Target, an Rrf2 family transcriptional regulator from Bacillota: MEITRKTEYAVSALVELAIHPNEHISSKIIASRQEIPTNFLPQIMALLSAEGWVVGVRGPGGGVRLAVEPENITVYDVIELIEGPIAISKCLGTEISCQREGGCPMQPVWLEAQKEFTKVLQRTTIADLVRNTP

Starting nanobody, numbered sequentially along its chain: QVQLVESGGRLVQTGGSLRLSCAASGDTFIRYYMGWFRQAPGKEREFVAAIGRHRTTTYYADSVAGRFTISRDNAKNTVALQMNSLKPEDTAIYYCAAGRDPPFYHAYDYWGQGTQVTVSS

This is the structural model for those sequences.
Amino acid sequence: MEITRKTEYAVSALVELAIHPNEHISSKIIASRQEIPTNFLPQIMALLSAEGWVVGVRGPGGGVRLAVEPENITVYDVIELIEGPIAISKCLGTEISCQREGGCPMQPVWLEAQKEFTKVLQRTTIADLVRNTP
Amino acid sequence: QVQLVESGGRLVQTGGSLRLSCAASGDTFIRYYMGWFRQAPGKEREFVAAIGRHRTTTYYADSVAGRFTISRDNAKNTVALQMNSLKPEDTAIYYCAAGRDPPFYHAYDYWGQGTQVTVSS
Repeated sequence: MEITRKTEYAVSALVELAIHPNEHISSKIIASRQEIPTNFLPQIMALLSAEGWVVGVRGPGGGVRLAVEPENITVYDVIELIEGPIAISKCLGTEISCQREGGCPMQPVWLEAQKEFTKVLQRTTIADLVRNTP
Repeated sequence: QVQLVESGGRLVQTGGSLRLSCAASGDTFIRYYMGWFRQAPGKEREFVAAIGRHRTTTYYADSVAGRFTISRDNAKNTVALQMNSLKPEDTAIYYCAAGRDPPFYHAYDYWGQGTQVTVSS
């Protein structure tokens, strides 16, 4: 599993919006401040808007702002939105419910390893990242 | 503690549609991954669908992919399962589930009492 640049840019955009929680910030300003390539930002904003995490106003003086408290968006949530389901092993695949216990001896081990791997991501919020911003 | 109440199960004809709903209370809903499971008579409970804490990340069992749609309404604290093109093999008790971890094997801590769906041939 590898976190893409798109995910990193999505986190950066959310952090920028969280710094100014009640202000509409233009996409151009977000891209400039967070060094997000202009070809990534529209698709990222479309995903964030579809999720209901951001809202926007078109026209002069417009832009986007957060529509959800930053403490309610985890890094894991952003990864899941951008990348889809996390699987550290292909044997976990897209089949989430495995009713055949003991069918693959490694599957319980992979599931436990994945849970441990994702714990930091699940407890780290956008609000936490704002506090860590110099 | 989260409390889950399912509704909407009934008898429907093959090829029909049905929408199940699950109301959640007792804790902050947006913190939970939500899912639907089902159990047919004489069989083990099986995964049907799950949705992440956000509205757009969804997971489906292969047997229901393309026919069922899970959704959540974080303002109303509900999760729904729209079931289309129903088959007799979809007959089961359907359970709503909630957990604090992504939808992994055995990840759900809270369960509703279930709602019966019966698909007639």

All structures and binding outcomes here are computed predictions rather than measurements.

## Round 1: R55G

With R55G, predicted binding suffers relative to the starting design. Binder R55, in CDR2, lies against target E51 and hydrogen-bonds to the backbone of target A50, while its own backbone bonds to E51. The glycine variant cannot be placed reliably, so lost side-chain contact and a looser loop are only possible causes. The starting design remains the current lead.

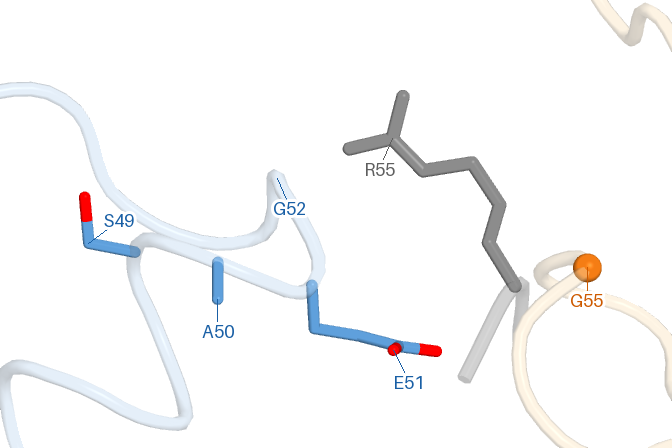
R55G is shown with the old side chain in gray, the new residue in orange and target S49, A50, E51 and G52 in blue. Only one of the repeated predictions is pictured each time, with dashes for its possible hydrogen bonds; the description keeps to bonds found in a majority of the models.

## Round 2: F104Y

Variant F104Y is predicted to bind about as well as the current lead. In CDR3, F104 rests against target L111 and Q114. Tyrosine adds a hydrogen bond to Q114 but gives up L111, and binder R31 gains a hydrogen bond to target N72. The changes may offset one another, and F104 stays.

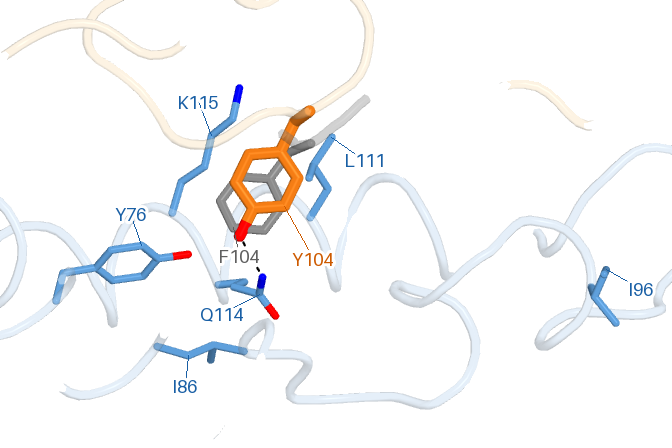
F104Y is shown near target Y76, L111, Q114 and K115.

## Round 3: T56L

For T56L, predicted affinity improves over the current lead. Binder T56 hydrogen-bonds to target E51 through both backbone and side chain. Leucine keeps the backbone bond and settles against A50, E51 and L81 on the target's helices. Covering this partly nonpolar patch appears to be worth more than the hydroxyl's bond, and T56L is carried forward.

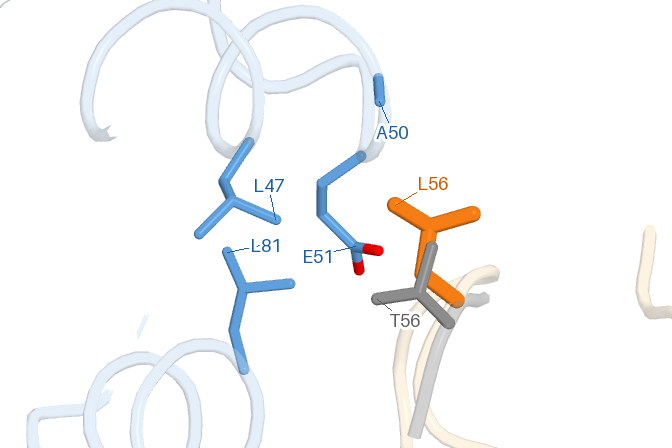
T56L is shown with target L47, A50, E51 and L81.

## Round 4: H54W

The computed verdict on H54W is improved binding. In the current lead, this CDR2 histidine contacts target E51, W53 and D77, hydrogen-bonding to W53, D77 and the N72 backbone. Tryptophan retains only the D77 bond but extends its packing to target V68 and N72. Binder R53 picks up a bond to the N72 backbone, while binder I30 loses touch with N72. The larger ring probably fills the site better, and H54W joins the lead.

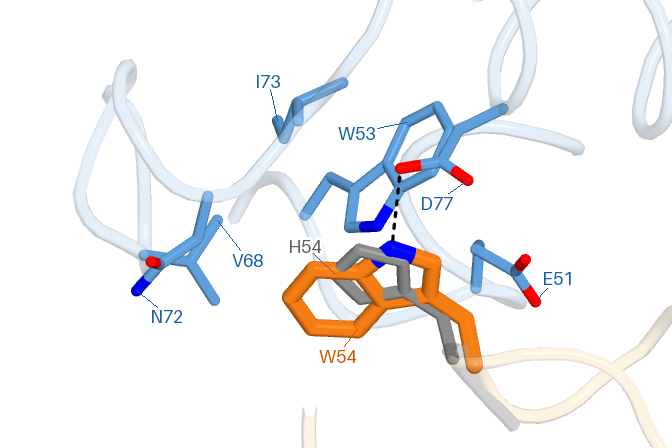
H54W is shown among target E51, W53, V68, N72 and D77.

## Round 5: L56R

The CDR2 substitution L56R is predicted to weaken binding. Arginine preserves leucine's contacts with target A50, E51 and L81. Binder R55 even gains a bond to the E51 backbone, and binder F104 a contact with target L92. The contacts do not explain the decline, though placing a charge beside nonpolar residues may be costly. L56 stays.

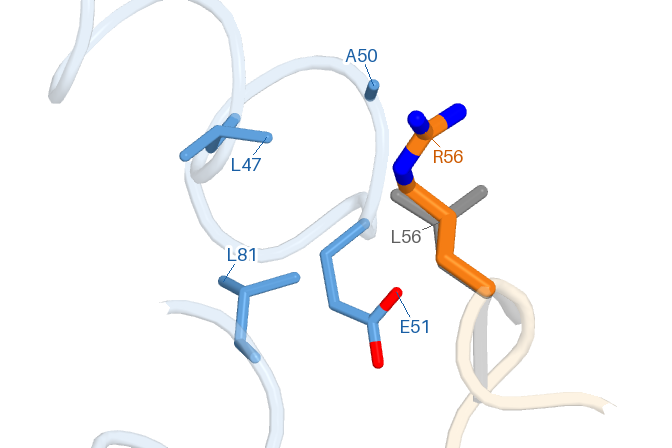
L56R is shown beside target L47, A50, E51 and L81.

## Round 6: W54N

With W54N, predicted binding suffers greatly. Binder W54 spans target E51, W53, V68, N72 and D77, whereas the asparagine variant yields no dependable model of the complex. A small polar amide presumably cannot replace a broad ring, which fits tryptophan's advantage over histidine. W54 stays.

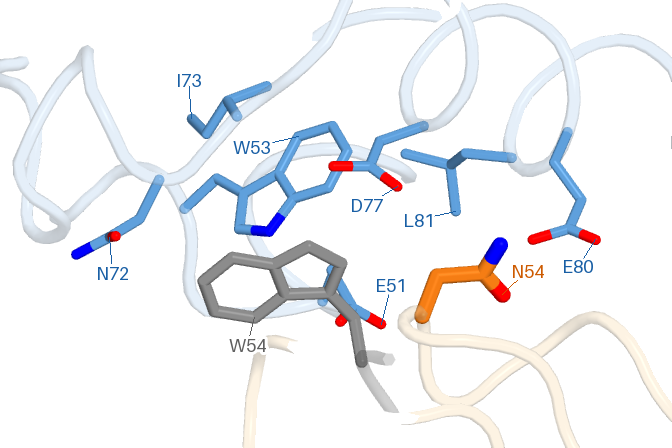
W54N is shown with target E51, W53, N72 and D77.

## Round 7: T57G

Variant T57G is modelled as a weaker binder than the current lead. In CDR2, T57 leans against target E80, while glycine makes no consistent contact. Losing that packing, perhaps along with some loop rigidity, is a plausible cause. T57 stays.

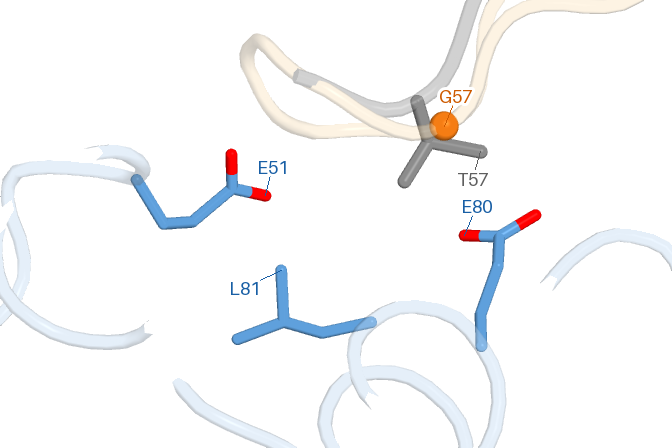
T57G is shown near target E51, E80 and L81.

## Round 8: L56F+Y105S

For L56F+Y105S, predicted affinity falls far below the current lead. Beforehand, binder L56 covers target A50, E51 and L81, and Y105 in CDR3 meets target Q114. The variant's placement is too uncertain to assign contacts. Phenylalanine may crowd its site and serine may remove useful surface, but neither substitution is isolated, and both are dropped.

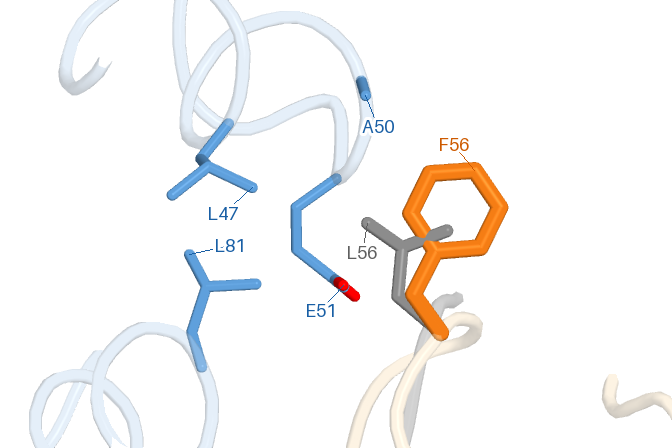
L56F is shown with target L47, A50, E51 and L81.

## Round 9: T57Y

The computed verdict on T57Y is reduced binding. Where threonine meets only target E80, tyrosine also reaches L81, G84 and P85 and hydrogen-bonds to the L81 backbone. Binder R53, W54 and R55 gain contacts too. However, binder L56 loses target L81, and binder Y59 loses its bond to target E80. The ring may disturb its neighbours more than it repays, so T57 stays.

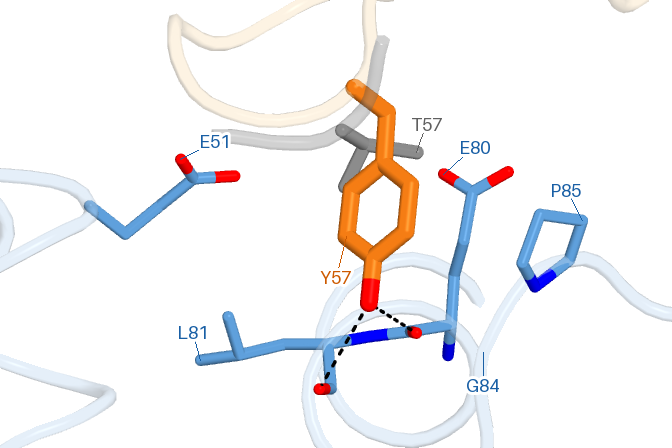
T57Y is shown among target E80, L81, G84 and P85.

## Round 10: T57K

The CDR2 substitution T57K is predicted to leave binding about as it is. Lysine keeps threonine's contact with target E80, bonds to its backbone and reaches target L81. Binder L56 again loses L81, while binder W54 gains target I73. Unlike tyrosine, lysine spares the bond from binder Y59 to E80, which may be why it is tolerated. The lead is unchanged.

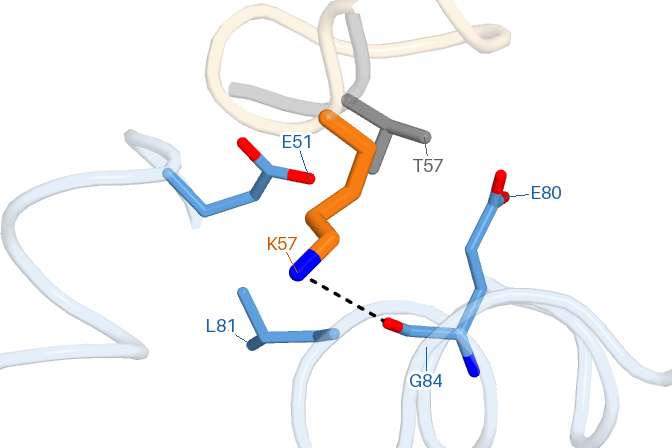
T57K is shown with target E51, E80, L81 and G84.

## Round 11: Y105F

With Y105F, predicted binding is essentially unaffected. The CDR3 tyrosine sits against target Q114, whereas phenylalanine meets target T94 instead. This suggests that neither the hydroxyl nor the ring's exact placement is critical in this lead. Y105 stays.

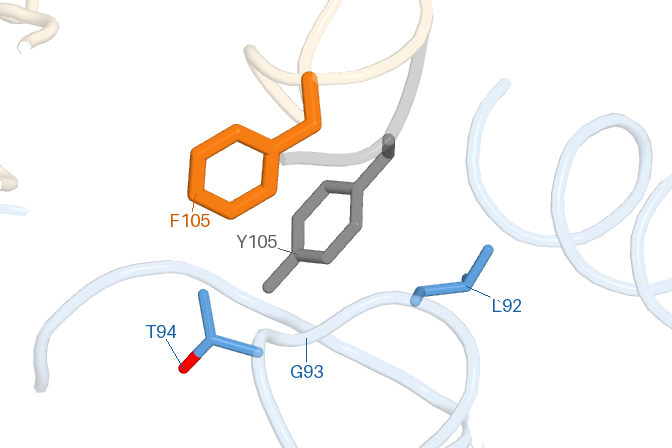
Y105F is shown near target L92, G93 and T94, with the old binder overlaid on the new pose.

## Round 12: W54N+L56A

Variant W54N+L56A is modelled as a far weaker binder than the current lead. It shrinks both the ring that reaches target W53, V68 and D77 and the leucine that covers target A50 and L81, and no trustworthy bound arrangement emerges. W54N alone already causes a large predicted loss, so the effect of L56A is unknown. Neither is kept.

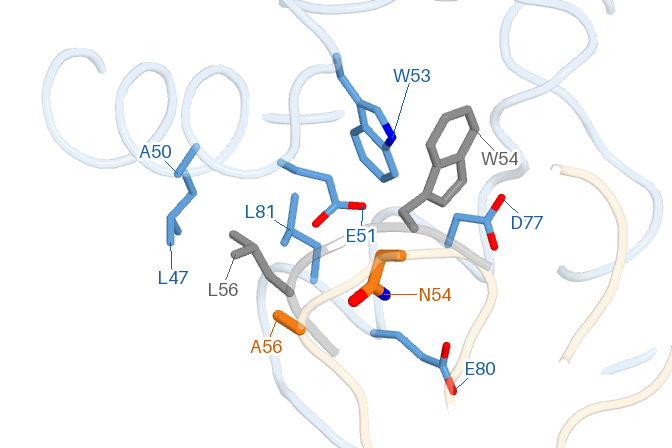
W54N+L56A is shown with target A50, E51, W53, D77 and L81.

## Round 13: T57V+F104L

For T57V+F104L, predicted affinity improves over the current lead. Valine replaces threonine's hydroxyl with a methyl group and keeps the contact with target E80. In CDR3, F104 by now only grazes target L92 and G93, and leucine brushes these along with I86 and L111. Such small contact changes do not clearly explain the gain, and neither substitution can be credited alone. Both are carried forward.

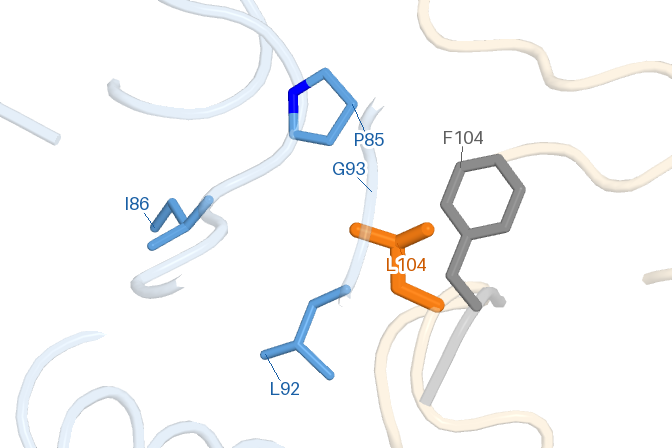
F104L is shown near target P85, I86, L92 and G93.

## Round 14: L56K

The computed verdict on L56K is reduced binding. Lysine retains the contacts with target A50 and E51, including the backbone bond, but loses target L81, which binder V57 now meets. Together with L56R, this suggests that the site prefers a nonpolar side chain to a long positive one, despite the nearby glutamate. L56 stays.

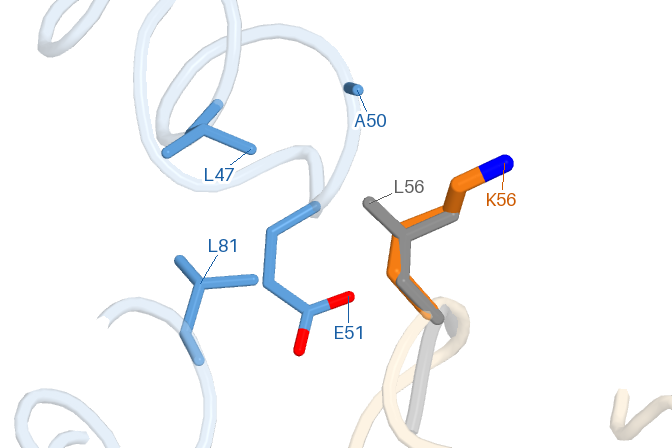
L56K is shown beside target L47, A50, E51 and L81.

## Round 15: R53N

The CDR2 substitution R53N is predicted to weaken binding sharply. Binder R53 forms a salt bridge with target D77 and a hydrogen bond to the backbone of target N72, while asparagine hardly reaches D77. New bonds from binder R55 to target A50 and from binder R100 to target Q122 do not compensate. Arginine's charge and length probably both matter, and R53 stays.

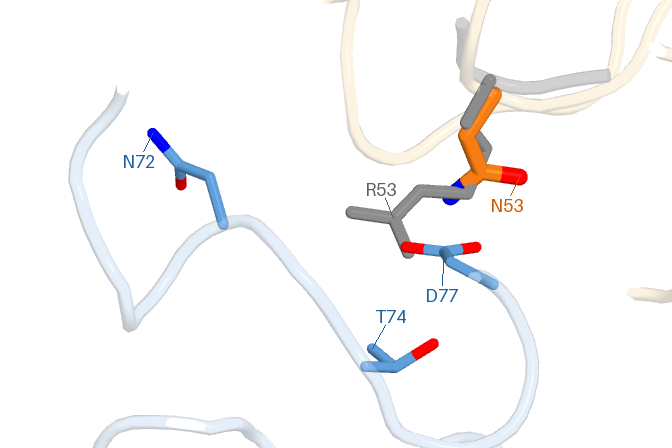
R53N is shown with target N72, T74 and D77.

## Round 16: Y59W

With Y59W, predicted binding is about the same. Either ring at this CDR2 position rests on P85 in a target loop. Tryptophan loses tyrosine's hydrogen bond to target E80, but binder Y33 now contacts and bonds to E80, possibly making up the difference. Y59 stays.

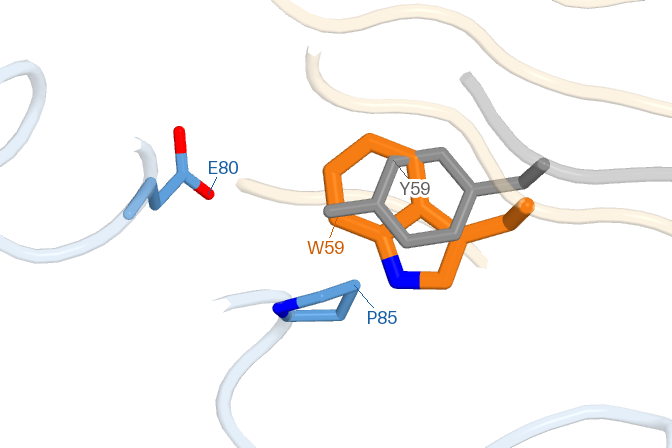
Y59W is shown beside target E80 and P85.

## Round 17: R55G

Variant R55G, now made on the current lead, is modelled as a far weaker binder. Arginine lies against target E51 and bonds to it through the backbone, whereas glycine only skims it. Binder L56 also loses its packing against E51, and binder Y105 loses target L111, while binder Y59 and L104 gain target T94. This spread suggests that R55 helps seat the whole binder, consistent with round 1. R55 stays.

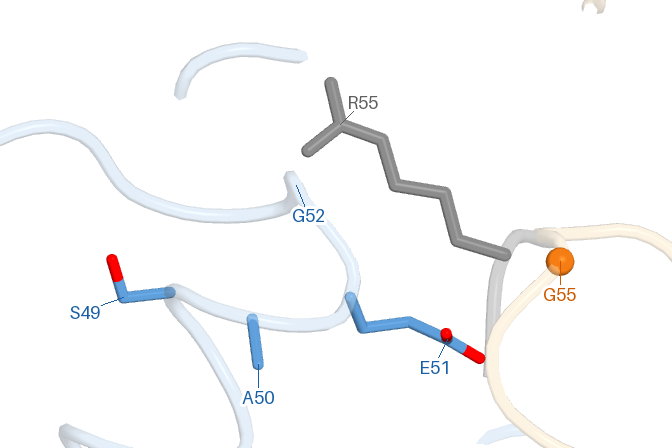
R55G is shown with target S49, A50, E51 and G52.

## Round 18: D101E

For D101E, predicted affinity stays level with the current lead. In CDR3, D101 has only marginal contact with target Q122, and the longer glutamate forms a hydrogen bond to it. That bond may only just repay the cost of ordering a flexible side chain. D101 stays.

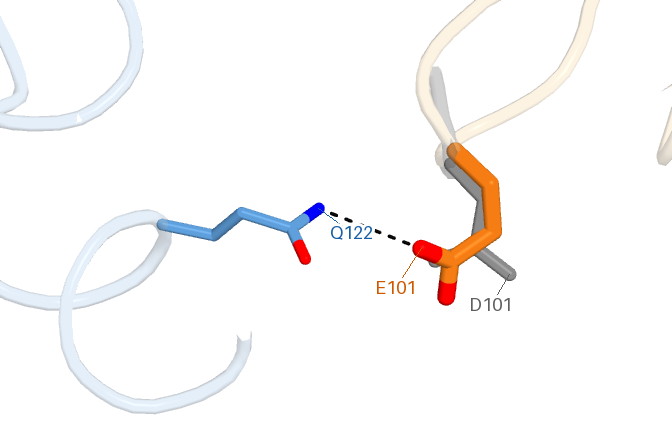
D101E is shown beside target Q122.

## The best design

The best design overall is the round 13 variant, which carries H54W+T56L+T57V+F104L. It is predicted to bind far better than the starting design, and its interface is modelled with moderate confidence.

Its sequence: QVQLVESGGRLVQTGGSLRLSCAASGDTFIRYYMGWFRQAPGKEREFVAAIGRWRLVTYYADSVAGRFTISRDNAKNTVALQMNSLKPEDTAIYYCAAGRDPPLYHAYDYWGQGTQVTVSS

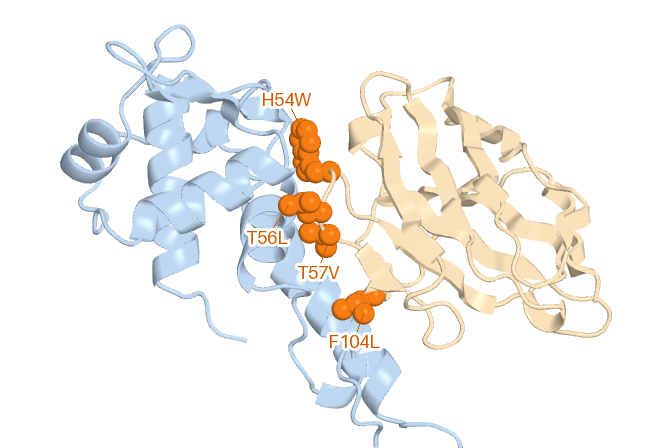
The whole final complex is shown with the target in pale blue, the binder in pale orange and the side chains that differ from the start as orange spheres.

## What the predictions favor

The predictions favor an interface carried by CDR2, set against the target surface around E51, D77, E80 and L81. Binder position 53 does best with a long positive side chain that reaches target D77, and position 54 with a broad aromatic ring. Position 55 favors arginine over glycine, and position 56 favors leucine across target A50 and L81. Position 57 appears to need a side chain that meets target E80 without displacing its neighbours: threonine and lysine are comparable, and valine is favored in combination with F104L.

Binder position 59 accepts tyrosine or tryptophan against target P85. CDR3 adds a second contact area, with binder P102 against target Y76 and Q122, and binder Y105 along target L111, Q114, K115 and T118. It tolerates conservative substitutions at 101, 104 and 105.

The predictions argue against asparagine at binder positions 53 or 54, glycine at 55 or 57, a positive charge at 56 and a bulky ring at 57. They also give little reason to pursue extra hydrogen bonds at the expense of existing CDR2 packing.